# Antibody substitutions against an HMA domain

The surface covered here belongs to an HMA domain-containing protein from Actinomycetes. It combines a nonpolar patch on helical segments with a neighbouring loop and strands bearing polar and positively charged side chains. The binder is an antibody Fv. Every structure below is computed, as is every verdict on whether binding rises, falls or stays level; nothing is measured.

Target sequence: MSTVTLTTVPLTCPSCIATIERGLARRPGVDAVKVRFASNAVRVEYDPGKVTRDDLVADLDALGYPVRK

Starting design: VH: QVQLQESGPGLVKPSETLSLTCTVSGYSISDVLLWGWIRQPPGKGLEWIGSIFNDGKTLYNPSLKTRVTISVDTSKNQFSLKLSSVTAADTAVYYCARILVTDDEETGDEYFALDIWGQGTMVTVSS VL: QSALTQPPSASGSPGQSVTISCTGTSSDDVDINYISWYQQHPGKAPKLMIYEVSKRPSGVPDRFSGSKSGNTASLTVSGLQAEDEADYYCSSFSISTGFVFGGGTKLTVL

Heavy-chain residues carry the prefix H:, light-chain residues L:, and target residues none. Numbering is sequential along each chain. Each mutant is made from the running best and compared with it.

## H:Asp109 to Trp, H:Phe112 to Tyr, L:Tyr34 to Phe and L:Ile95 to Val

In CDR-H3, H:Asp109 forms a salt bridge with Lys34 and H:Phe112 rests against Ala38. L:Tyr34 in CDR-L1 grazes Lys34, while L:Ile95 in CDR-L3 covers Pro14, Ile17 and Phe37. When these substitutions enter the starting design, predicted binding improves, and the mutant becomes the running best.

H:Trp109 lies against Lys34, and H:Tyr112 adds a hydrogen bond to the Ala38 backbone. L:Val95 keeps the same nonpolar partners, while L:Phe34 has no lasting contact. The H:Thr107 backbone gains a hydrogen bond to Lys34, and that of H:Glu106 loses one to Arg43. This mutant alone cannot apportion the credit.

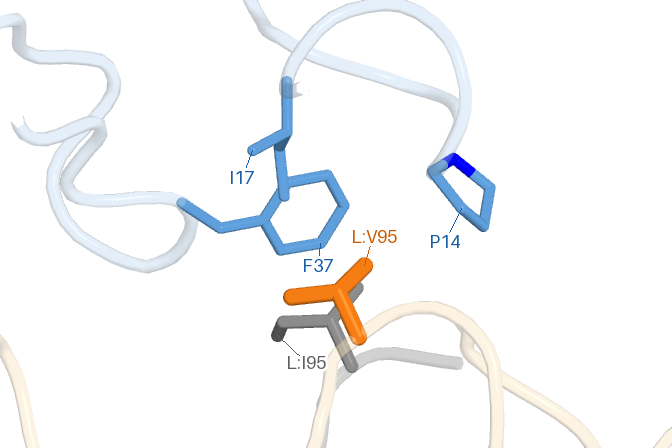
L:Ile95 to Val beside Pro14, Ile17 and Phe37, with old side chains gray, new ones orange and target residues blue in all close-ups. Throughout, dashed lines are the polar contacts of just the one model drawn; a bond that most other predictions lack is treated as absent in the text.

## H:Asp103 to Glu and H:Glu105 to Ser

H:Asp103 leans on Arg36 and forms a salt bridge with it, and the H:Glu105 backbone hydrogen-bonds to Arg43. The prediction flags a possible affinity loss, so the pair is dropped.

H:Glu103 keeps the bridge and reaches Ser39 with a hydrogen bond, but no longer packs against Arg36. H:Ser105 only brushes Arg43, and H:Thr107 loses its bond to Lys34. The loop probably sits less snugly.

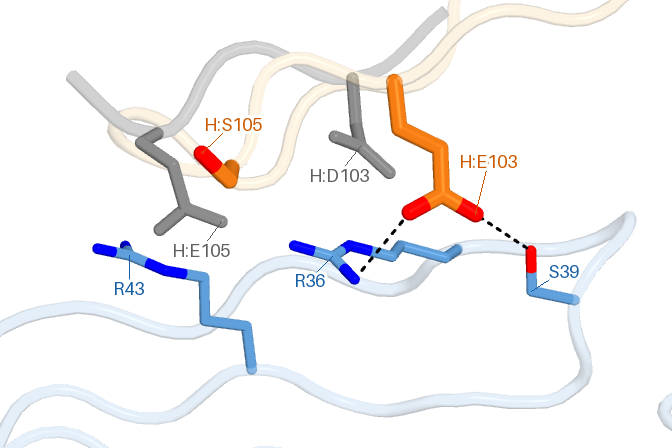
H:Asp103 to Glu and H:Glu105 to Ser, with Arg36, Ser39 and Arg43.

## H:Gly108 to Asn and H:Glu110 to Arg

The H:Gly108 backbone hydrogen-bonds to Arg36. H:Glu110 lies against Arg36 and Ala38, hydrogen-bonding to the backbone of Phe37, Ala38 and Ser39 and to the Ser39 side chain. The predicted call is sharply reduced binding, and both are discarded.

No reliable pose emerges. Arginine cannot accept hydrogen bonds as a carboxylate does, and it brings positive charge near Arg36, though losing glycine's flexibility may also matter.

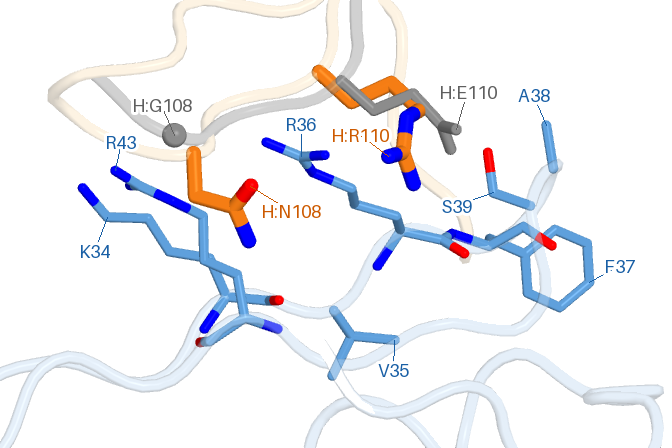
H:Gly108 to Asn and H:Glu110 to Arg overlaid on the earlier pose, near Arg36, Phe37, Ala38 and Ser39.

## L:Val95 to Pro

L:Val95 touches Pro14, Ile17 and Phe37. Evaluated computationally, proline hurts binding, so valine stays.

L:Pro95 retains Ile17 and Phe37 but loses Pro14, and new packing of H:Lys57 against Leu11 evidently does not compensate. The ring is nonpolar, but its constrained shape probably covers the patch less well.

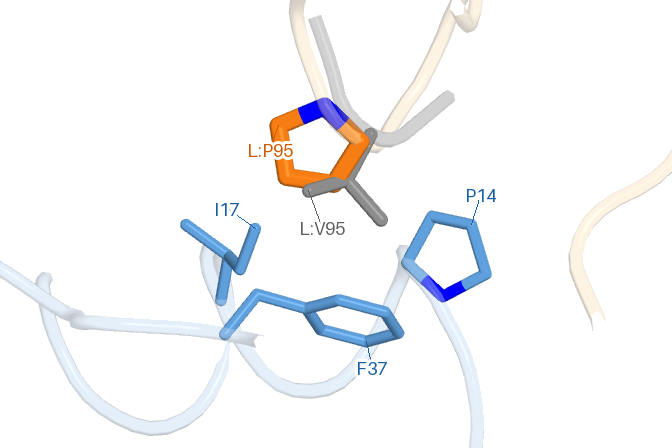
L:Val95 to Pro, with Pro14, Ile17 and Phe37.

## H:Asp104 to Asn

H:Asp104, in CDR-H3, has no persistent contact with the target. Asparagine appears favorable to predicted binding and joins the running best.

H:Asn104 makes no lasting contact either, so contacts do not explain the gain. Removing a charge from this acidic loop might ease internal repulsion.

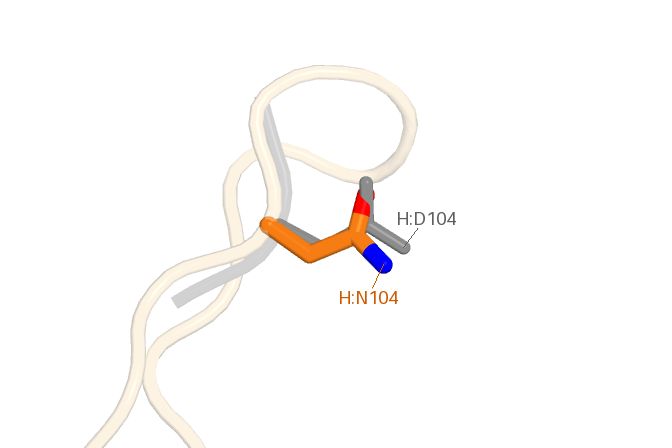
H:Asp104 to Asn, with no target residue close enough to be drawn.

## L:Val95 to Glu

Valine here meets the nonpolar side chains of Pro14, Ile17 and Phe37. When glutamate is introduced, predicted binding declines steeply, and the mutant is set aside.

The complex cannot be modelled with confidence. A carboxylate on this patch would probably shed water without finding a compensating partner.

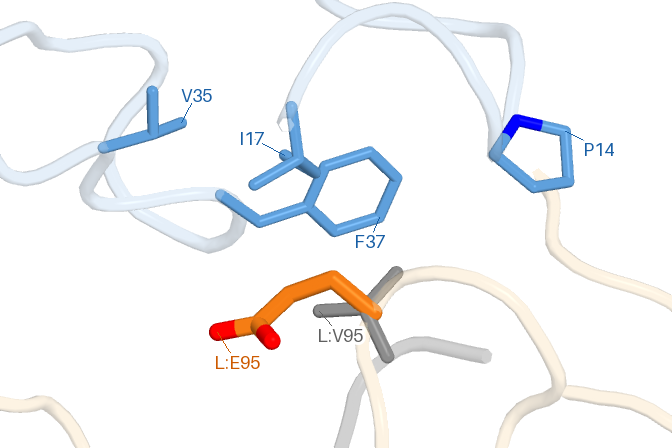
L:Val95 to Glu, with Pro14, Ile17, Val35 and Phe37.

## L:Ser96 to Asn

L:Ser96, in CDR-L3, just brushes Pro14. The computed flag is probably no effect on affinity, and serine is retained.

Asparagine touches Pro14 just as lightly, and H:Asp103 stops packing against Arg36 without evident cost. This peripheral position seems to accept either polar side chain.

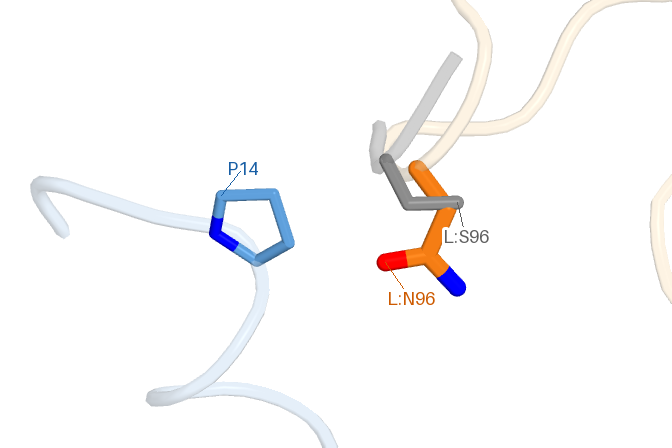
L:Ser96 to Asn beside Pro14.

## H:Trp109 to Asp and L:Val95 to Ile

H:Trp109 rests on Lys34, and L:Val95 on the nonpolar patch. Both substitutions restore starting residues. The predicted call is reduced binding, so tryptophan and valine remain.

H:Asp109 touches Lys34 and regains the salt bridge, L:Ile95 meets the same partners as valine, and H:Asp103 loses its packing against Arg36. At least one of tryptophan and valine therefore contributes. An exposed salt bridge may be worth less than a broad ring against lysine's hydrocarbon stem, but the pair does not isolate that effect.

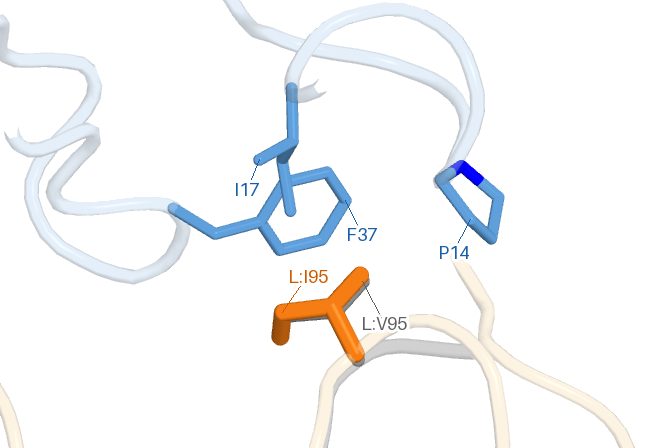
L:Val95 to Ile, with Pro14, Ile17 and Phe37.

## H:Phe53 to Tyr and H:Leu59 to Thr

In CDR-H2, H:Phe53 contacts Phe37 and Ala38, while H:Leu59 contacts Pro14 and Phe37. In the computed evaluation the pair hurts binding, and it is not kept.

Tyrosine preserves the ring's contacts, but the shorter threonine no longer reaches Pro14. Lost nonpolar coverage is a plausible cause, although the tyrosine hydroxyl could also carry a cost.

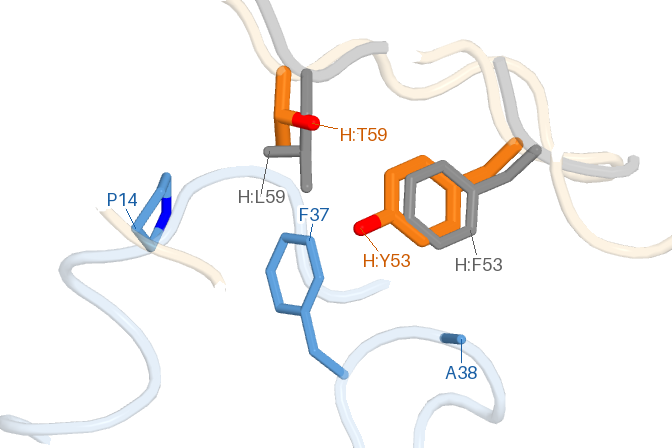
H:Phe53 to Tyr and H:Leu59 to Thr, with Pro14, Phe37 and Ala38.

## H:Phe53 to Leu and H:Asp55 to Thr

H:Phe53 spans Phe37 and Ala38, and nearby H:Asp55 hydrogen-bonds to Asn40. These substitutions seem unfavorable to predicted binding, leaving the running best unchanged.

H:Leu53 reaches only Phe37. H:Thr55 trades the hydrogen bond for contact with Pro10, and H:Leu59 slips off Phe37. Either substitution could be loosening the hold of CDR-H2.

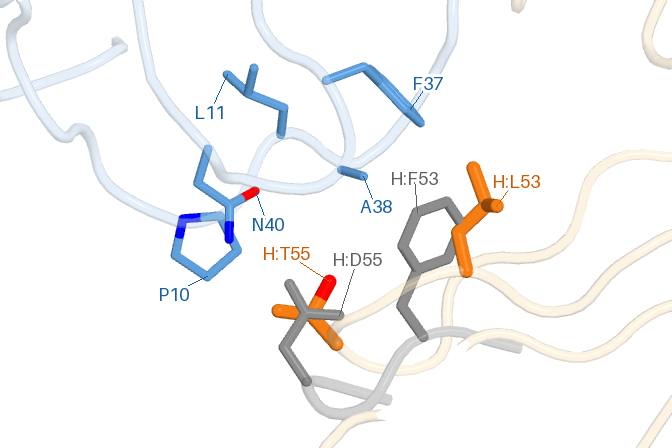
H:Phe53 to Leu and H:Asp55 to Thr, with Pro10, Phe37, Ala38 and Asn40.

## H:Tyr112 to Phe

H:Tyr112 sits against Ala38 and hydrogen-bonds to its backbone. When phenylalanine takes its place, modelled binding declines, so tyrosine stays.

The ring still touches Ala38, but the hydrogen bond is gone. Since the residues differ only by a hydroxyl, this is good evidence that the bond matters in the model.

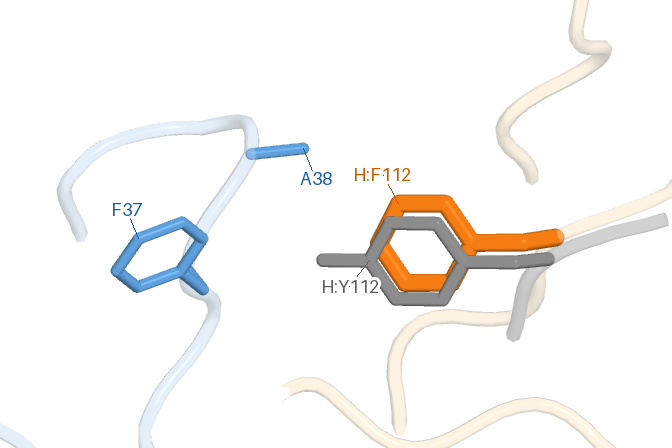
H:Tyr112 to Phe, with Phe37 and Ala38.

## H:Glu110 to Phe

H:Glu110 lies beside Arg36 and hydrogen-bonds along the backbone from Phe37 to Ser39. The prediction flags a large affinity loss, and phenylalanine is rejected.

No dependable pose is found. Backbone NH groups at a helical turn often need an acceptor, and a bulky hydrocarbon ring would probably cover them without satisfying them.

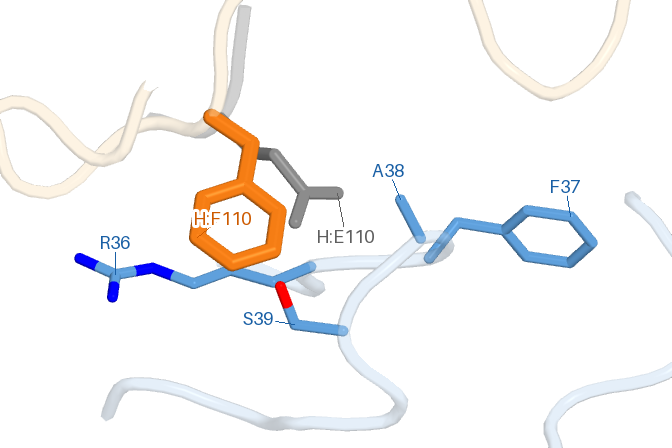
H:Glu110 to Phe overlaid on the earlier pose, with Arg36, Phe37, Ala38 and Ser39.

## H:Leu59 to Thr and H:Trp109 to Glu

H:Leu59 covers Pro14 and Phe37, and H:Trp109 lies along Lys34. The predicted call is much weaker binding, and neither is carried forward.

The binder cannot be placed confidently. Both substitutions remove nonpolar surface, which a possible charge pair with Lys34 apparently cannot replace. Their separate costs are unknown.

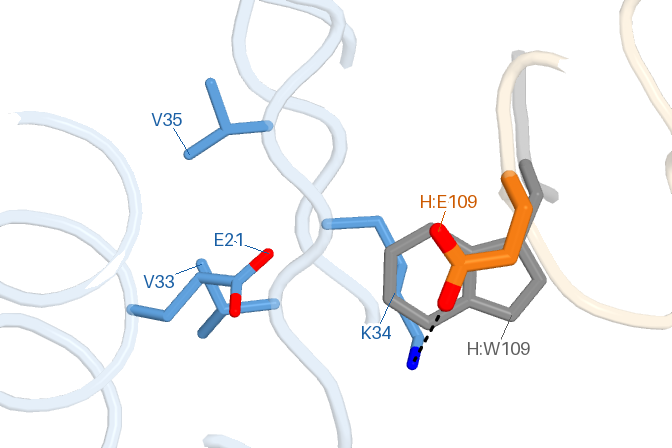
H:Trp109 to Glu, with Glu21, Val33, Lys34 and Val35.

## H:Glu110 to Gln

The H:Glu110 side chain engages Ser39 and the backbone leading up to it, next to Arg36. Glutamine, evaluated computationally, hurts binding severely, so glutamate remains.

Again there is no trustworthy pose. Glutamine is nearly the same size, but it lacks the charge and swaps an accepting oxygen for a donating NH2. Together with phenylalanine and the arginine-containing mutant, this suggests a need for the carboxylate itself.

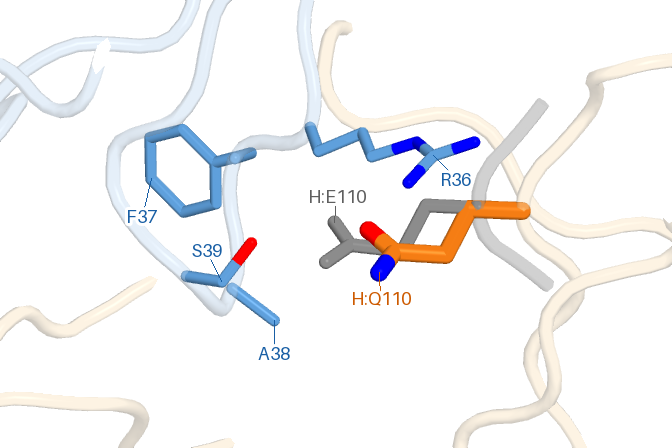
H:Glu110 to Gln, with Arg36, Phe37, Ala38 and Ser39.

## L:Val95 to Trp

The compact L:Val95 fits against Pro14, Ile17 and Phe37. Tryptophan appears strongly unfavorable to predicted binding and is not adopted.

It touches the same residues, but CDR-H2 suffers: H:Phe53 loses Ala38, H:Asp55 loses its bond to Asn40, and H:Leu59 loses Phe37. The large ring probably wedges the target away from the heavy chain.

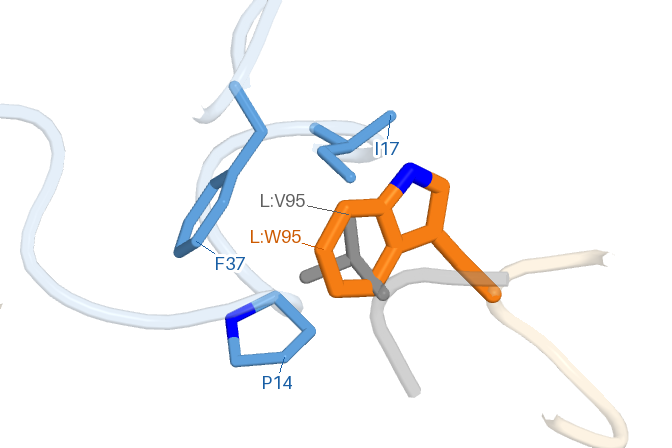
L:Val95 to Trp, with Pro14, Ile17 and Phe37.

## H:Leu34 to Thr and L:Ser94 to Thr

Neither H:Leu34 in CDR-H1 nor L:Ser94 in CDR-L3 keeps contact with the target. When both become threonine, predicted binding improves, and this mutant is the new running best.

The threonines also stay off the target, so contacts offer no explanation. One or both may help position the binding loops.

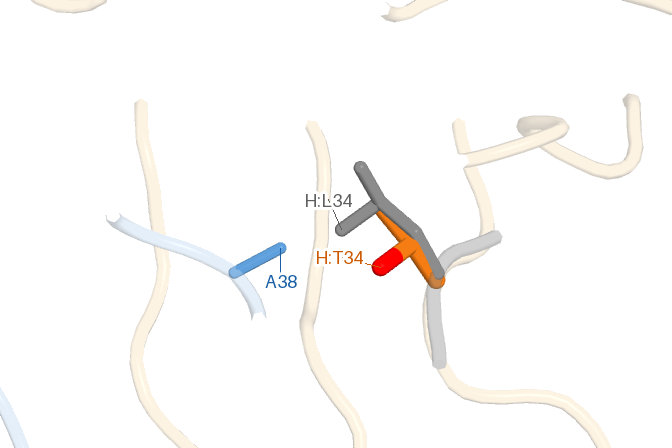
H:Leu34 to Thr, with Ala38.

## H:Asp55 to Ala, H:Gly108 to Ser, H:Tyr112 to Leu and L:Val95 to Ala

H:Asp55 hydrogen-bonds to Asn40, the H:Gly108 backbone to Arg36, and H:Tyr112 to the Ala38 backbone, while L:Val95 covers the nonpolar patch. The computed flag is a large affinity loss, and the set is dropped.

All those hydrogen bonds disappear. H:Ala55 touches Pro10, H:Ser108 contacts and hydrogen-bonds to Arg43, and H:Leu112 still meets Ala38. L:Ala95 reaches only Phe37, which H:Leu59 loses. The damage is probably cumulative.

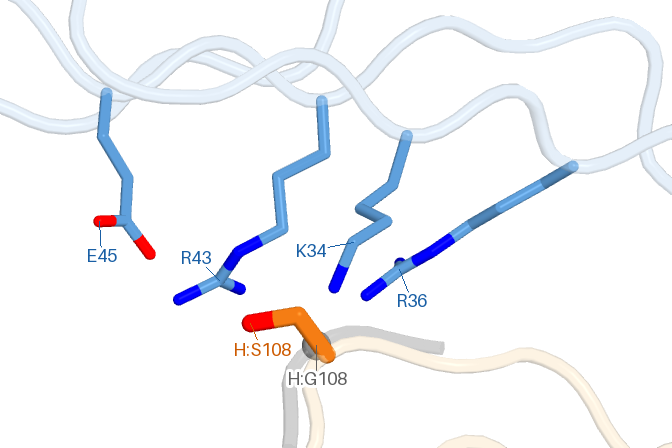
H:Gly108 to Ser, with Lys34, Arg36, Arg43 and Glu45.

## The overall best design

The best design carries H:Leu34 to Thr, H:Asp104 to Asn, H:Asp109 to Trp, H:Phe112 to Tyr, L:Tyr34 to Phe, L:Ser94 to Thr and L:Ile95 to Val. It is predicted to bind far better than the start, with moderate confidence in the modelled interface.

Final sequence: VH: QVQLQESGPGLVKPSETLSLTCTVSGYSISDVLTWGWIRQPPGKGLEWIGSIFNDGKTLYNPSLKTRVTISVDTSKNQFSLKLSSVTAADTAVYYCARILVTDNEETGWEYYALDIWGQGTMVTVSS VL: QSALTQPPSASGSPGQSVTISCTGTSSDDVDINFISWYQQHPGKAPKLMIYEVSKRPSGVPDRFSGSKSGNTASLTVSGLQAEDEADYYCSSFTVSTGFVFGGGTKLTVL

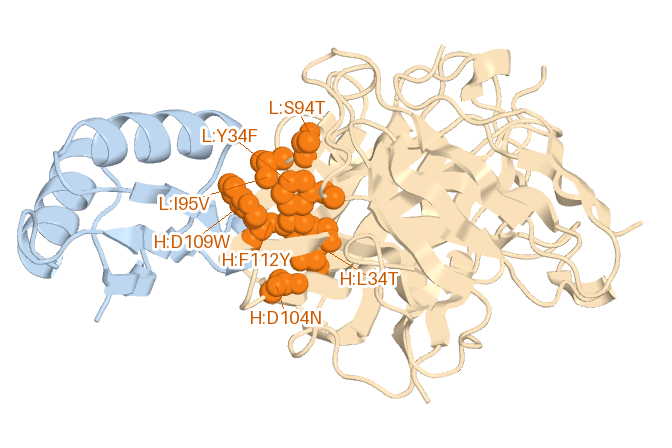
The whole final complex, with the target pale blue, the binder pale orange and side chains that differ from the start as orange spheres.

## What this target wants

The predictions favor a carboxylate at H:110, facing the backbone from Phe37 to Ser39, and a tyrosine at H:112 whose hydroxyl reaches the Ala38 backbone. Over Pro14, Ile17 and Phe37, they favor a compact, branched nonpolar residue, valine, at L:95.

With support only from combined substitutions, they also favor nonpolar coverage from H:Phe53 and H:Leu59, H:Trp109 against Lys34, H:Asp55 toward Asn40, and H:Asp103 and H:Gly108 at Arg36. H:Lys57 bonds to Asn40 and the Leu11 and Phe37 backbones, but is untested. Away from the target, H:Asn104 and the pair H:Thr34 and L:Thr94 are favored for reasons the contacts do not reveal.

The changes to avoid, on these predictions, are removing the H:110 carboxylate or the H:112 hydroxyl, placing charge, proline or a bulky ring at L:95, and giving up nonpolar coverage around Pro14 and Phe37.